Recognizing a small helical patch on a bacterial dehydratase

A short, exposed helix offers a binder little to surround. At this site on a putative bacterial pterin-4-alpha-carbinolamine dehydratase, alanines, a valine and a phenylalanine lie beside several aspartates. The chemical problem is to cover a shallow nonpolar surface while accommodating charged groups that are costly to take out of water.

The target sequence is: MGTVDDATADVFVAAHPRWMKVSEPAALTAEFKCASFAAAMGFMTEIAIHADKLNHHPEWSNVYNRVTITLTTHDAGGLTELDLKLAEKIDAIAARNGV

The starting design, a helical minibinder of 86 residues, is: SIMKQKAKVLKFLVKFLGDDDAELAVKAAVRTFKKRDGSMNDEQKLQFVVKLFKKAAKAKKQKVTKKDGKEFISLLKKLLPLIKAQ

The predicted pose of the binder on its target:
């Protein structure tokens, strides 16, 4: 699977404003504030279900009600379509959960 | 209507970006035009979206002529006020 070009990543973050590009390696990052620690756990669990279905998993951390998510494809050395697809799923899950 | 004008923008973009990236670019344009945080005025919003398009088309090795750029700006100028009216 090949990396997405920088132009596609620029268009993606313009379309999905929670996400920011970072570099070296190319990745997408976002922070989510949940209502509580338990809500953060539920949010992450729902994401995990979709990540398993895609066989593509985030790098993430959680402190209390905040979840920080970074998406990249290590084998490709940058962003792939799987990263973009998972980012869209995460946005949809966040919207459904009032995040 | 917003939907008819979005369809015109999409049809234009498909010629350069293909279906998937064109849909993503329409979403990017709509999100940019919806911004109300004062970070960009209308002209800056238009130029930002045009810059994204030109970069994406270049990545696809599609040539964007001056005529193409003027056509895209014209389509966006019709879309922007419809988005602002929402």
């Amino acid at each position: 699977m090949g990396t997405v070009d920088d132009a596609t990543a620029d268009v993606f973050v313009a379309a999905h404003p929670r996400w920011m590009k970072v570099s070296e390696p190319a990745a997408l990052t976002a922070e989510f504030k949940c209502a509580s620690f338990a809500a953060a756990m539920g949010f992450m669990t729902e994401i995990a279900i979709h990540a398993d279905k895609l066989n593509h998993h985030p790098e993430w951390s959680n402190v209390y009600n905040r979840v920080t998510i970074t998406l990249t494809t290590h084998d490709a050395g940058g962003l792939t379509e799987l990263d973009l697809k998972l980012a869209e799923k995460i946005d949809a899950i966040a919207a459904r959960n009032g995040v | 209507s917003i939907m008819k004008q979005k369809a015109k923008v999409l049809k234009f973009l498909v010629k350069f970006l293909g279906d998937d990236d064109a849909e993503l670019a329409v979403k990017a344009a709509v999100r940019t035009f919806k911004k109300r945080d004062g970070s960009m005025n209308d002209e800056q919003k238009l130029q930002f979206v045009v810059k994204l398009f030109k970069k994406a088309a270049k990545a696809k090795k599609q040539k964007v002529t001056k005529k193409d750029g003027k056509e895209f700006i014209s389509l966006l100028k019709k879309l922007l006020p419809l988005i602002k009216a929402q």

The binder's second helix presents L24, K27, A28 and R31 to the target between V11 and P17, and its third helix presents F48, L52 and K55 between D6 and A14. All structures here are computed, and each mutation's effect is inferred from a model's assessment of the interface, not measured. Every variant is made from the running best and compared with it.

The first variant carries G69E, in the binder's fourth helix, where the glycine has no consistent contact with the target. It ranks better than the start and becomes the running best. The glutamate makes no steady contact either, so the interface does not explain the gain. Glutamate favors a helix more than glycine does and may stabilize the binder's fold.

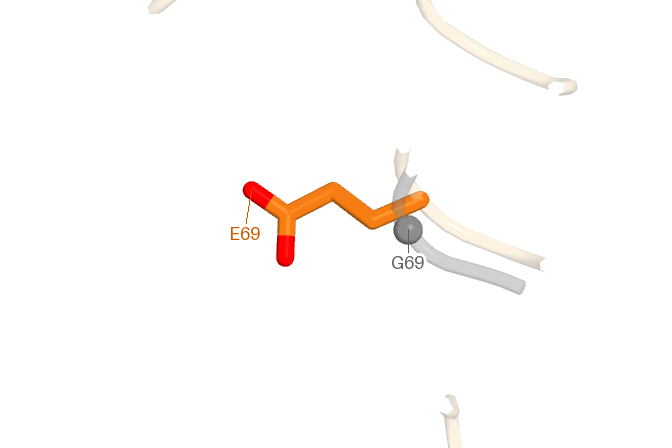
The G69E site, with the old side chain gray and the new one orange; target residues, blue in these close-ups, are too distant to appear here. Only one of the repeated predictions is pictured each time, with dashes for its possible hydrogen bonds; the description keeps to bonds found in a majority of the models.

R31Q replaces an arginine on the second helix that rests against target A15. Predicted affinity rises, and the mutation is carried forward with G69E. The glutamine lies against target A15 and P17, where the helix gives way to a loop, and binder L24 now reaches A15 too. A shorter, neutral side chain may let the two helices settle together more closely.

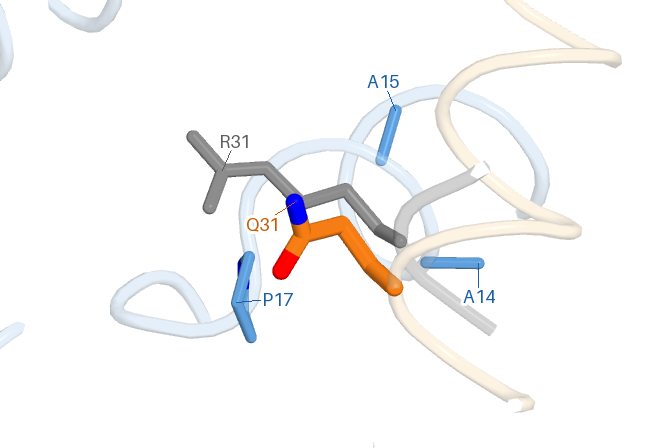
R31Q beside target A14, A15 and P17.

A28L enlarges a second-helix residue whose methyl group meets target A14 and A15. This variant is predicted to bind far worse and is set aside. The model finds no reliable placement for it, so there are no new contacts to read. Alanines facing one another allow a very close approach, and leucine probably holds the helices apart.

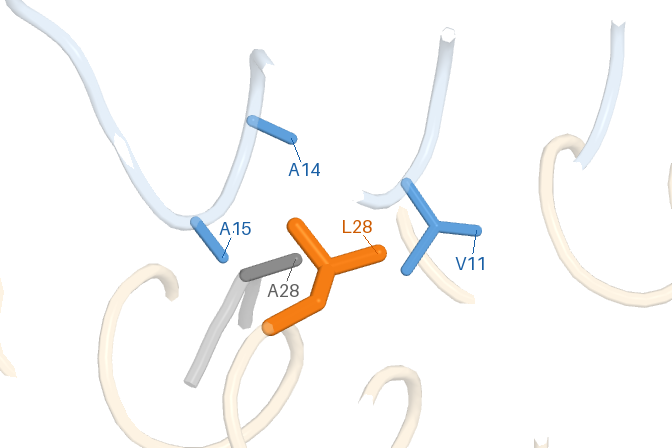
A28L with target V11, A14 and A15.

L24W changes the second-helix leucine that covers target V11, F12 and A15. The ranking is about the same, and the running best keeps leucine. Tryptophan retains F12, exchanges V11 and A15 for target H16, L84 and E88, and forms a hydrogen bond to E88. What the larger ring gains farther away seems to balance what it gives up on the target helix.

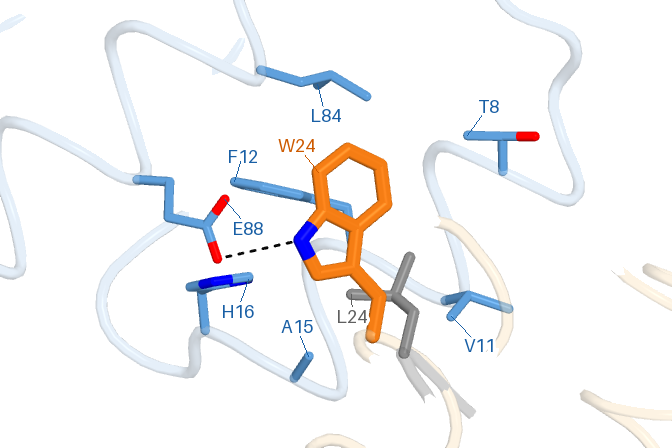
L24W among target V11, F12, A15, H16, L84 and E88.

L24Y/L52F makes two leucines aromatic: L24, over target V11, F12 and A15, and L52, which meets target D10 and V11 from the third helix. The modelled interaction gets much weaker, and neither mutation is kept. No dependable complex emerges. Both leucines border V11, so rigid rings may crowd that region, but the pair does not reveal which change is responsible.

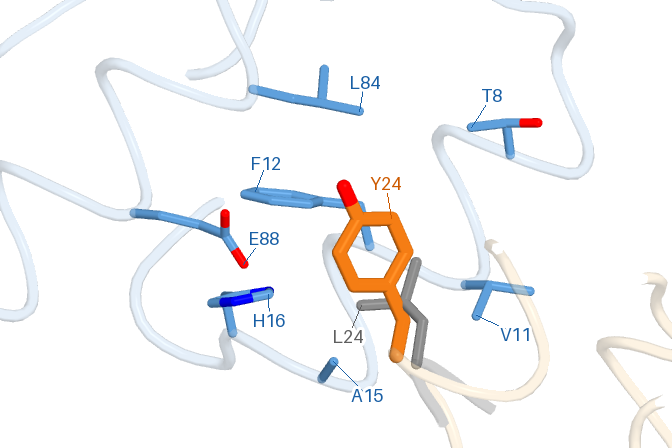
The L24Y mutation with target V11, F12, A15, H16, L84 and E88.

T32I alters a second-helix threonine that only grazes target A14. Predicted affinity is essentially unchanged, so threonine stays. Isoleucine makes equally marginal contact with A14, while binder F48 loses its packing against that residue. Position 32 appears too peripheral for added nonpolar surface to bring a net benefit.

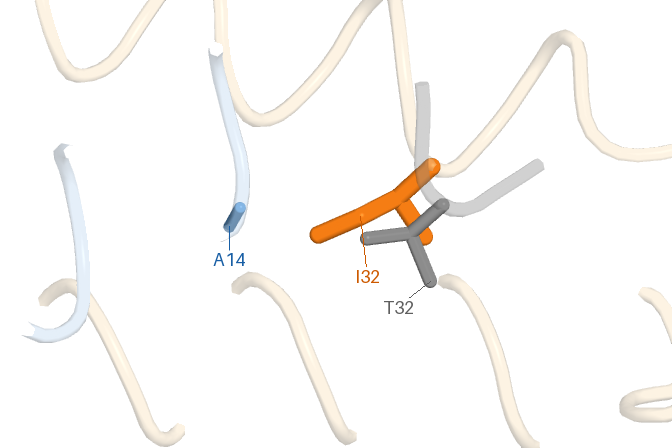
T32I near target A14.

K55I replaces a third-helix lysine that lies along target D6 and A7 and forms salt bridges with D6 and D10, although it is also near the positive charge of target K21. Predicted affinity falls sharply, and lysine is retained. The variant's position on the target is uncertain. Isoleucine cannot pair with the aspartates, and that loss probably outweighs any relief of repulsion from K21.

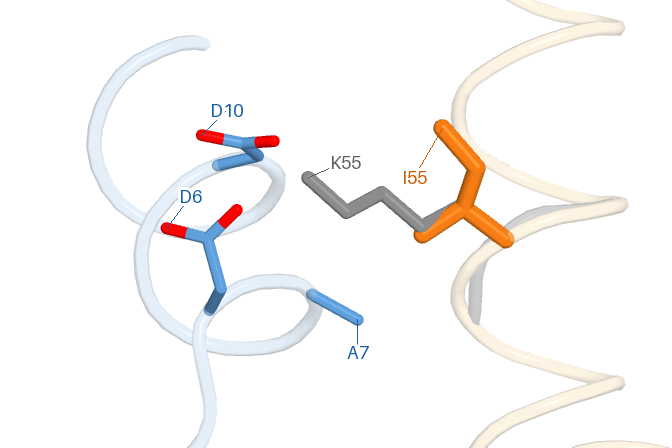
K55I laid onto the earlier design's pose, with target D6, A7 and D10.

L52Q puts a polar amide in place of the leucine touching target D10 and V11. It ranks far worse and is dropped. The model cannot place this binder with confidence. Because glutamine is broadly similar to leucine in size, the result suggests a need for leucine's nonpolar character or branched shape next to the valine.

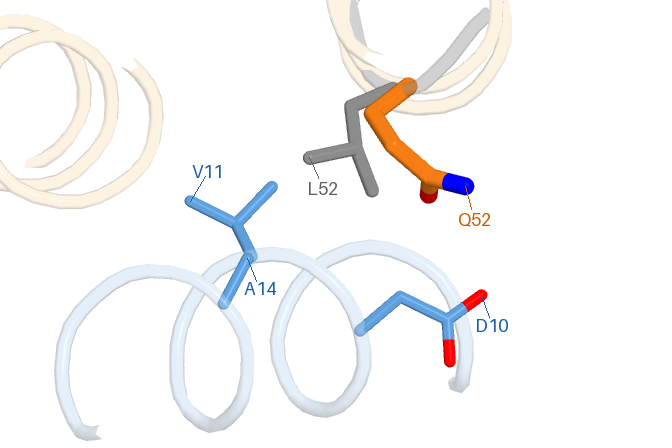
L52Q superimposed on the earlier design's pose, beside target D10, V11 and A14.

L24W/K27Y changes neighboring turns of the second helix. L24 covers target V11, F12 and A15, while K27 leans on A15 and hydrogen-bonds to target H16. Predicted affinity is much lower, leaving the running best as it was. No trustworthy arrangement is found. Since L24W alone is tolerated, the likely difficulty is tyrosine at position 27, either by itself or crowded against the tryptophan.

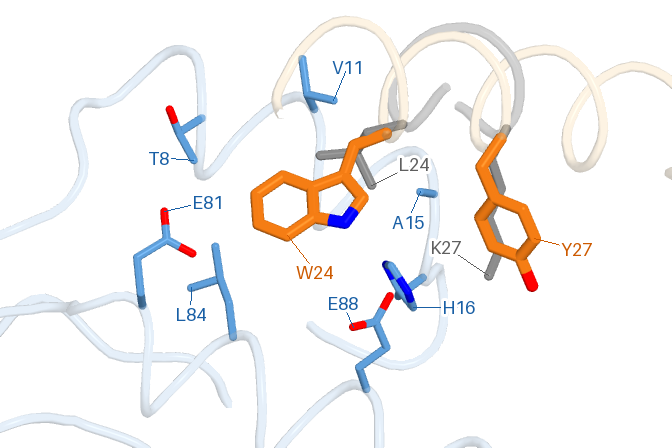
L24W/K27Y with target V11, A15, H16, L84 and E88.

K4S/F48L combines a change at a first-helix lysine that has no lasting target contact with one at the third-helix phenylalanine resting on target A14. The pair is predicted to bind far worse and is not carried forward. Its binding geometry is unresolved. Leucine may leave a gap where the ring covers A14, though an effect of K4S on the fold cannot be excluded.

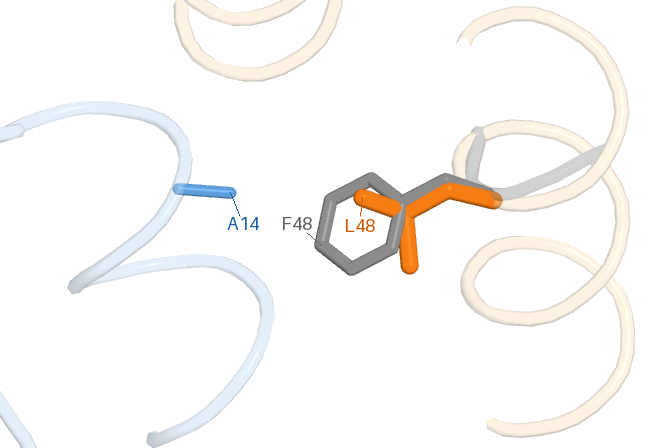
F48L laid onto the earlier design's pose, near target A14.

L52Y introduces a phenol ring where leucine meets target D10 and V11. The modelled interaction gets far weaker, so leucine remains. The prediction settles on no clear complex. Tyrosine may be too bulky or too polar for this space. Together with glutamine and the paired phenylalanine variant, it suggests that a compact aliphatic side chain fits best.

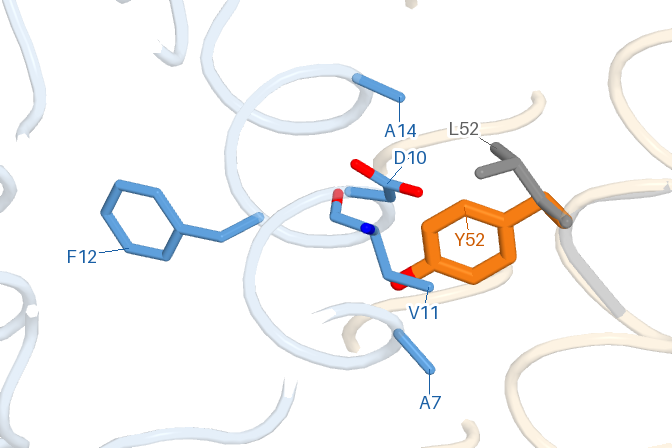
L52Y overlaid on the earlier design's pose, with target A7, D10, V11 and A14.

F48Y adds a hydroxyl to the binder ring that contacts target A14. The variant ranks about level with the running best, which keeps phenylalanine. Tyrosine only brushes A14, yet there is no evident cost. An aromatic ring here may matter partly by supporting the binder's own helices, a role either residue could fill.

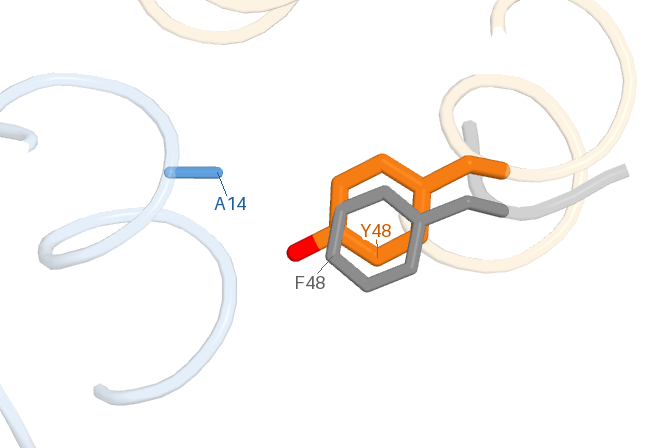
F48Y next to target A14.

K27W exchanges the lysine that touches target A15 and hydrogen-bonds to H16 for a broad indole. Predicted affinity falls steeply, and the mutation is discarded. New contacts cannot be assigned reliably. As with the variant containing K27Y, a plausible reading is that a rigid ring cannot substitute for a slender, flexible chain with a charged tip.

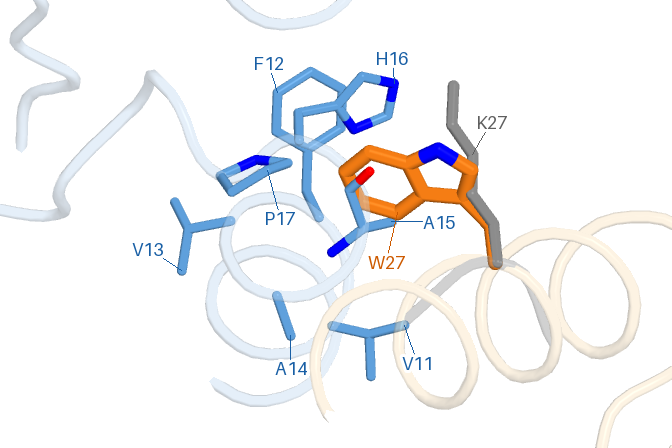
K27W laid onto the earlier design's pose, along target V11 through P17.

A28I places a branched side chain where the binder's alanine faces target A14 and A15. It ranks far worse, and alanine is kept. The model gives no convincing docked structure. Leucine and isoleucine branch differently but share this outcome, which points to excess volume as the likely cause.

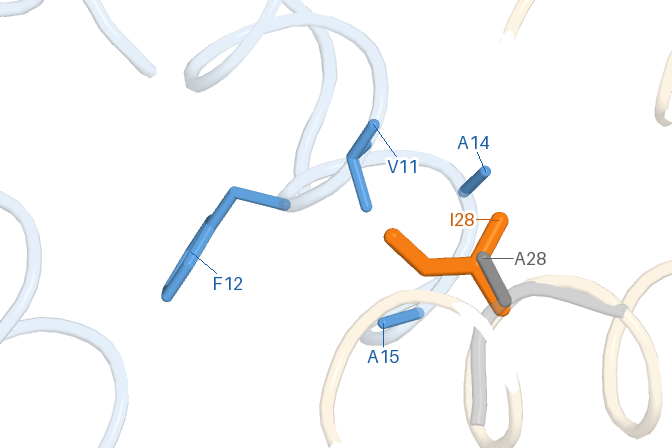
A28I superimposed on the earlier design's pose, with target V11, F12, A14 and A15.

K27R/F48Y alters the lysine at target A15 and H16 together with the phenylalanine at target A14. Predicted affinity holds roughly steady, and neither mutation is adopted. Arginine preserves the A15 contact and the H16 hydrogen bond and adds a salt bridge to target E88, while tyrosine again just skims A14. An exposed ion pair may do little more than repay the cost of shedding water and ordering its side chains.

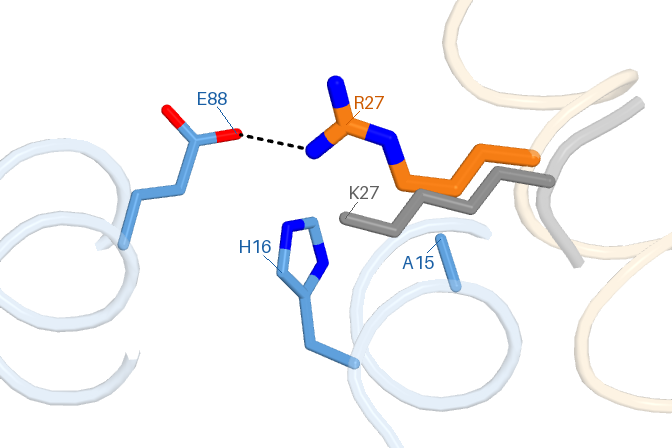
The K27R mutation with target A15, H16 and E88.

D21L/A59S changes a second-helix aspartate with no persistent target contact and a third-helix alanine that lightly touches target D5 and A7. The modelled interaction gets stronger, and both mutations join the running best. The new leucine lies against target T8 and V11, whereas serine remains at the fringe of D5 and A7. Extending the nonpolar contact, and perhaps removing a negative charge near an acidic helix, could explain the gain, but neither mutation is tested alone.

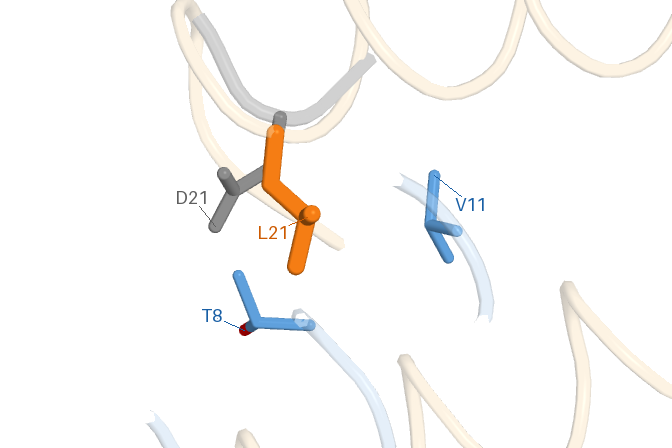
The D21L mutation beside target T8 and V11.

The best design overall carries D21L/R31Q/A59S/G69E. It ranks far better than the start, and its interface is predicted with confidence.

Its sequence is: SIMKQKAKVLKFLVKFLGDDLAELAVKAAVQTFKKRDGSMNDEQKLQFVVKLFKKAAKSKKQKVTKKDEKEFISLLKKLLPLIKAQ

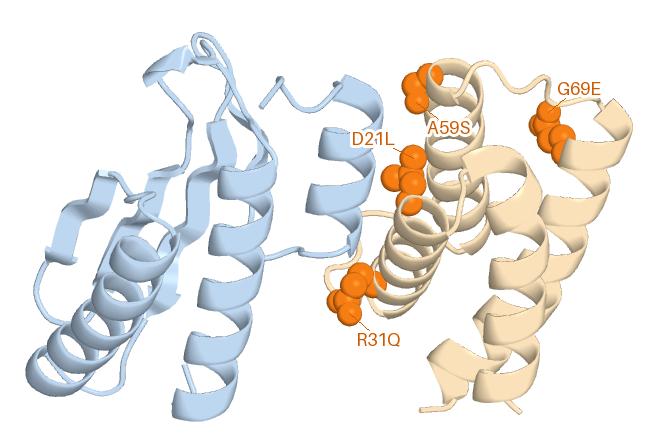
The whole final complex, with the target pale blue, the binder pale orange and the side chains that differ from the start shown as orange spheres.

For this target, the predictions favor a closely fitted nonpolar face with polar residues at its edges. At the center, binder position 28 needs a very small side chain, alanine, opposite target A14 and A15. Around it lie binder L24 over target V11, F12 and A15, binder L52 against target D10, and an aromatic residue at binder position 48 near target A14. Binder L21, favored in combination with S59, extends this face to target T8 and V11.

At the edges, the predictions favor lysine at binder position 55 to pair with target D6 and D10, a flexible lysine or arginine at 27 beside target A15 and H16, and glutamine over arginine at 31 next to target P17. Away from the interface, glutamate is preferred to glycine at binder position 69. The changes to avoid in the binder are bulk at 28, aromatic rings at 27, polar or aromatic replacements at 52, loss of the charge at 55 and, less certainly, loss of the ring at 48. Reaching outward to target L84 or E88 is possible, but brings no predicted advantage over a close fit to the short helix itself.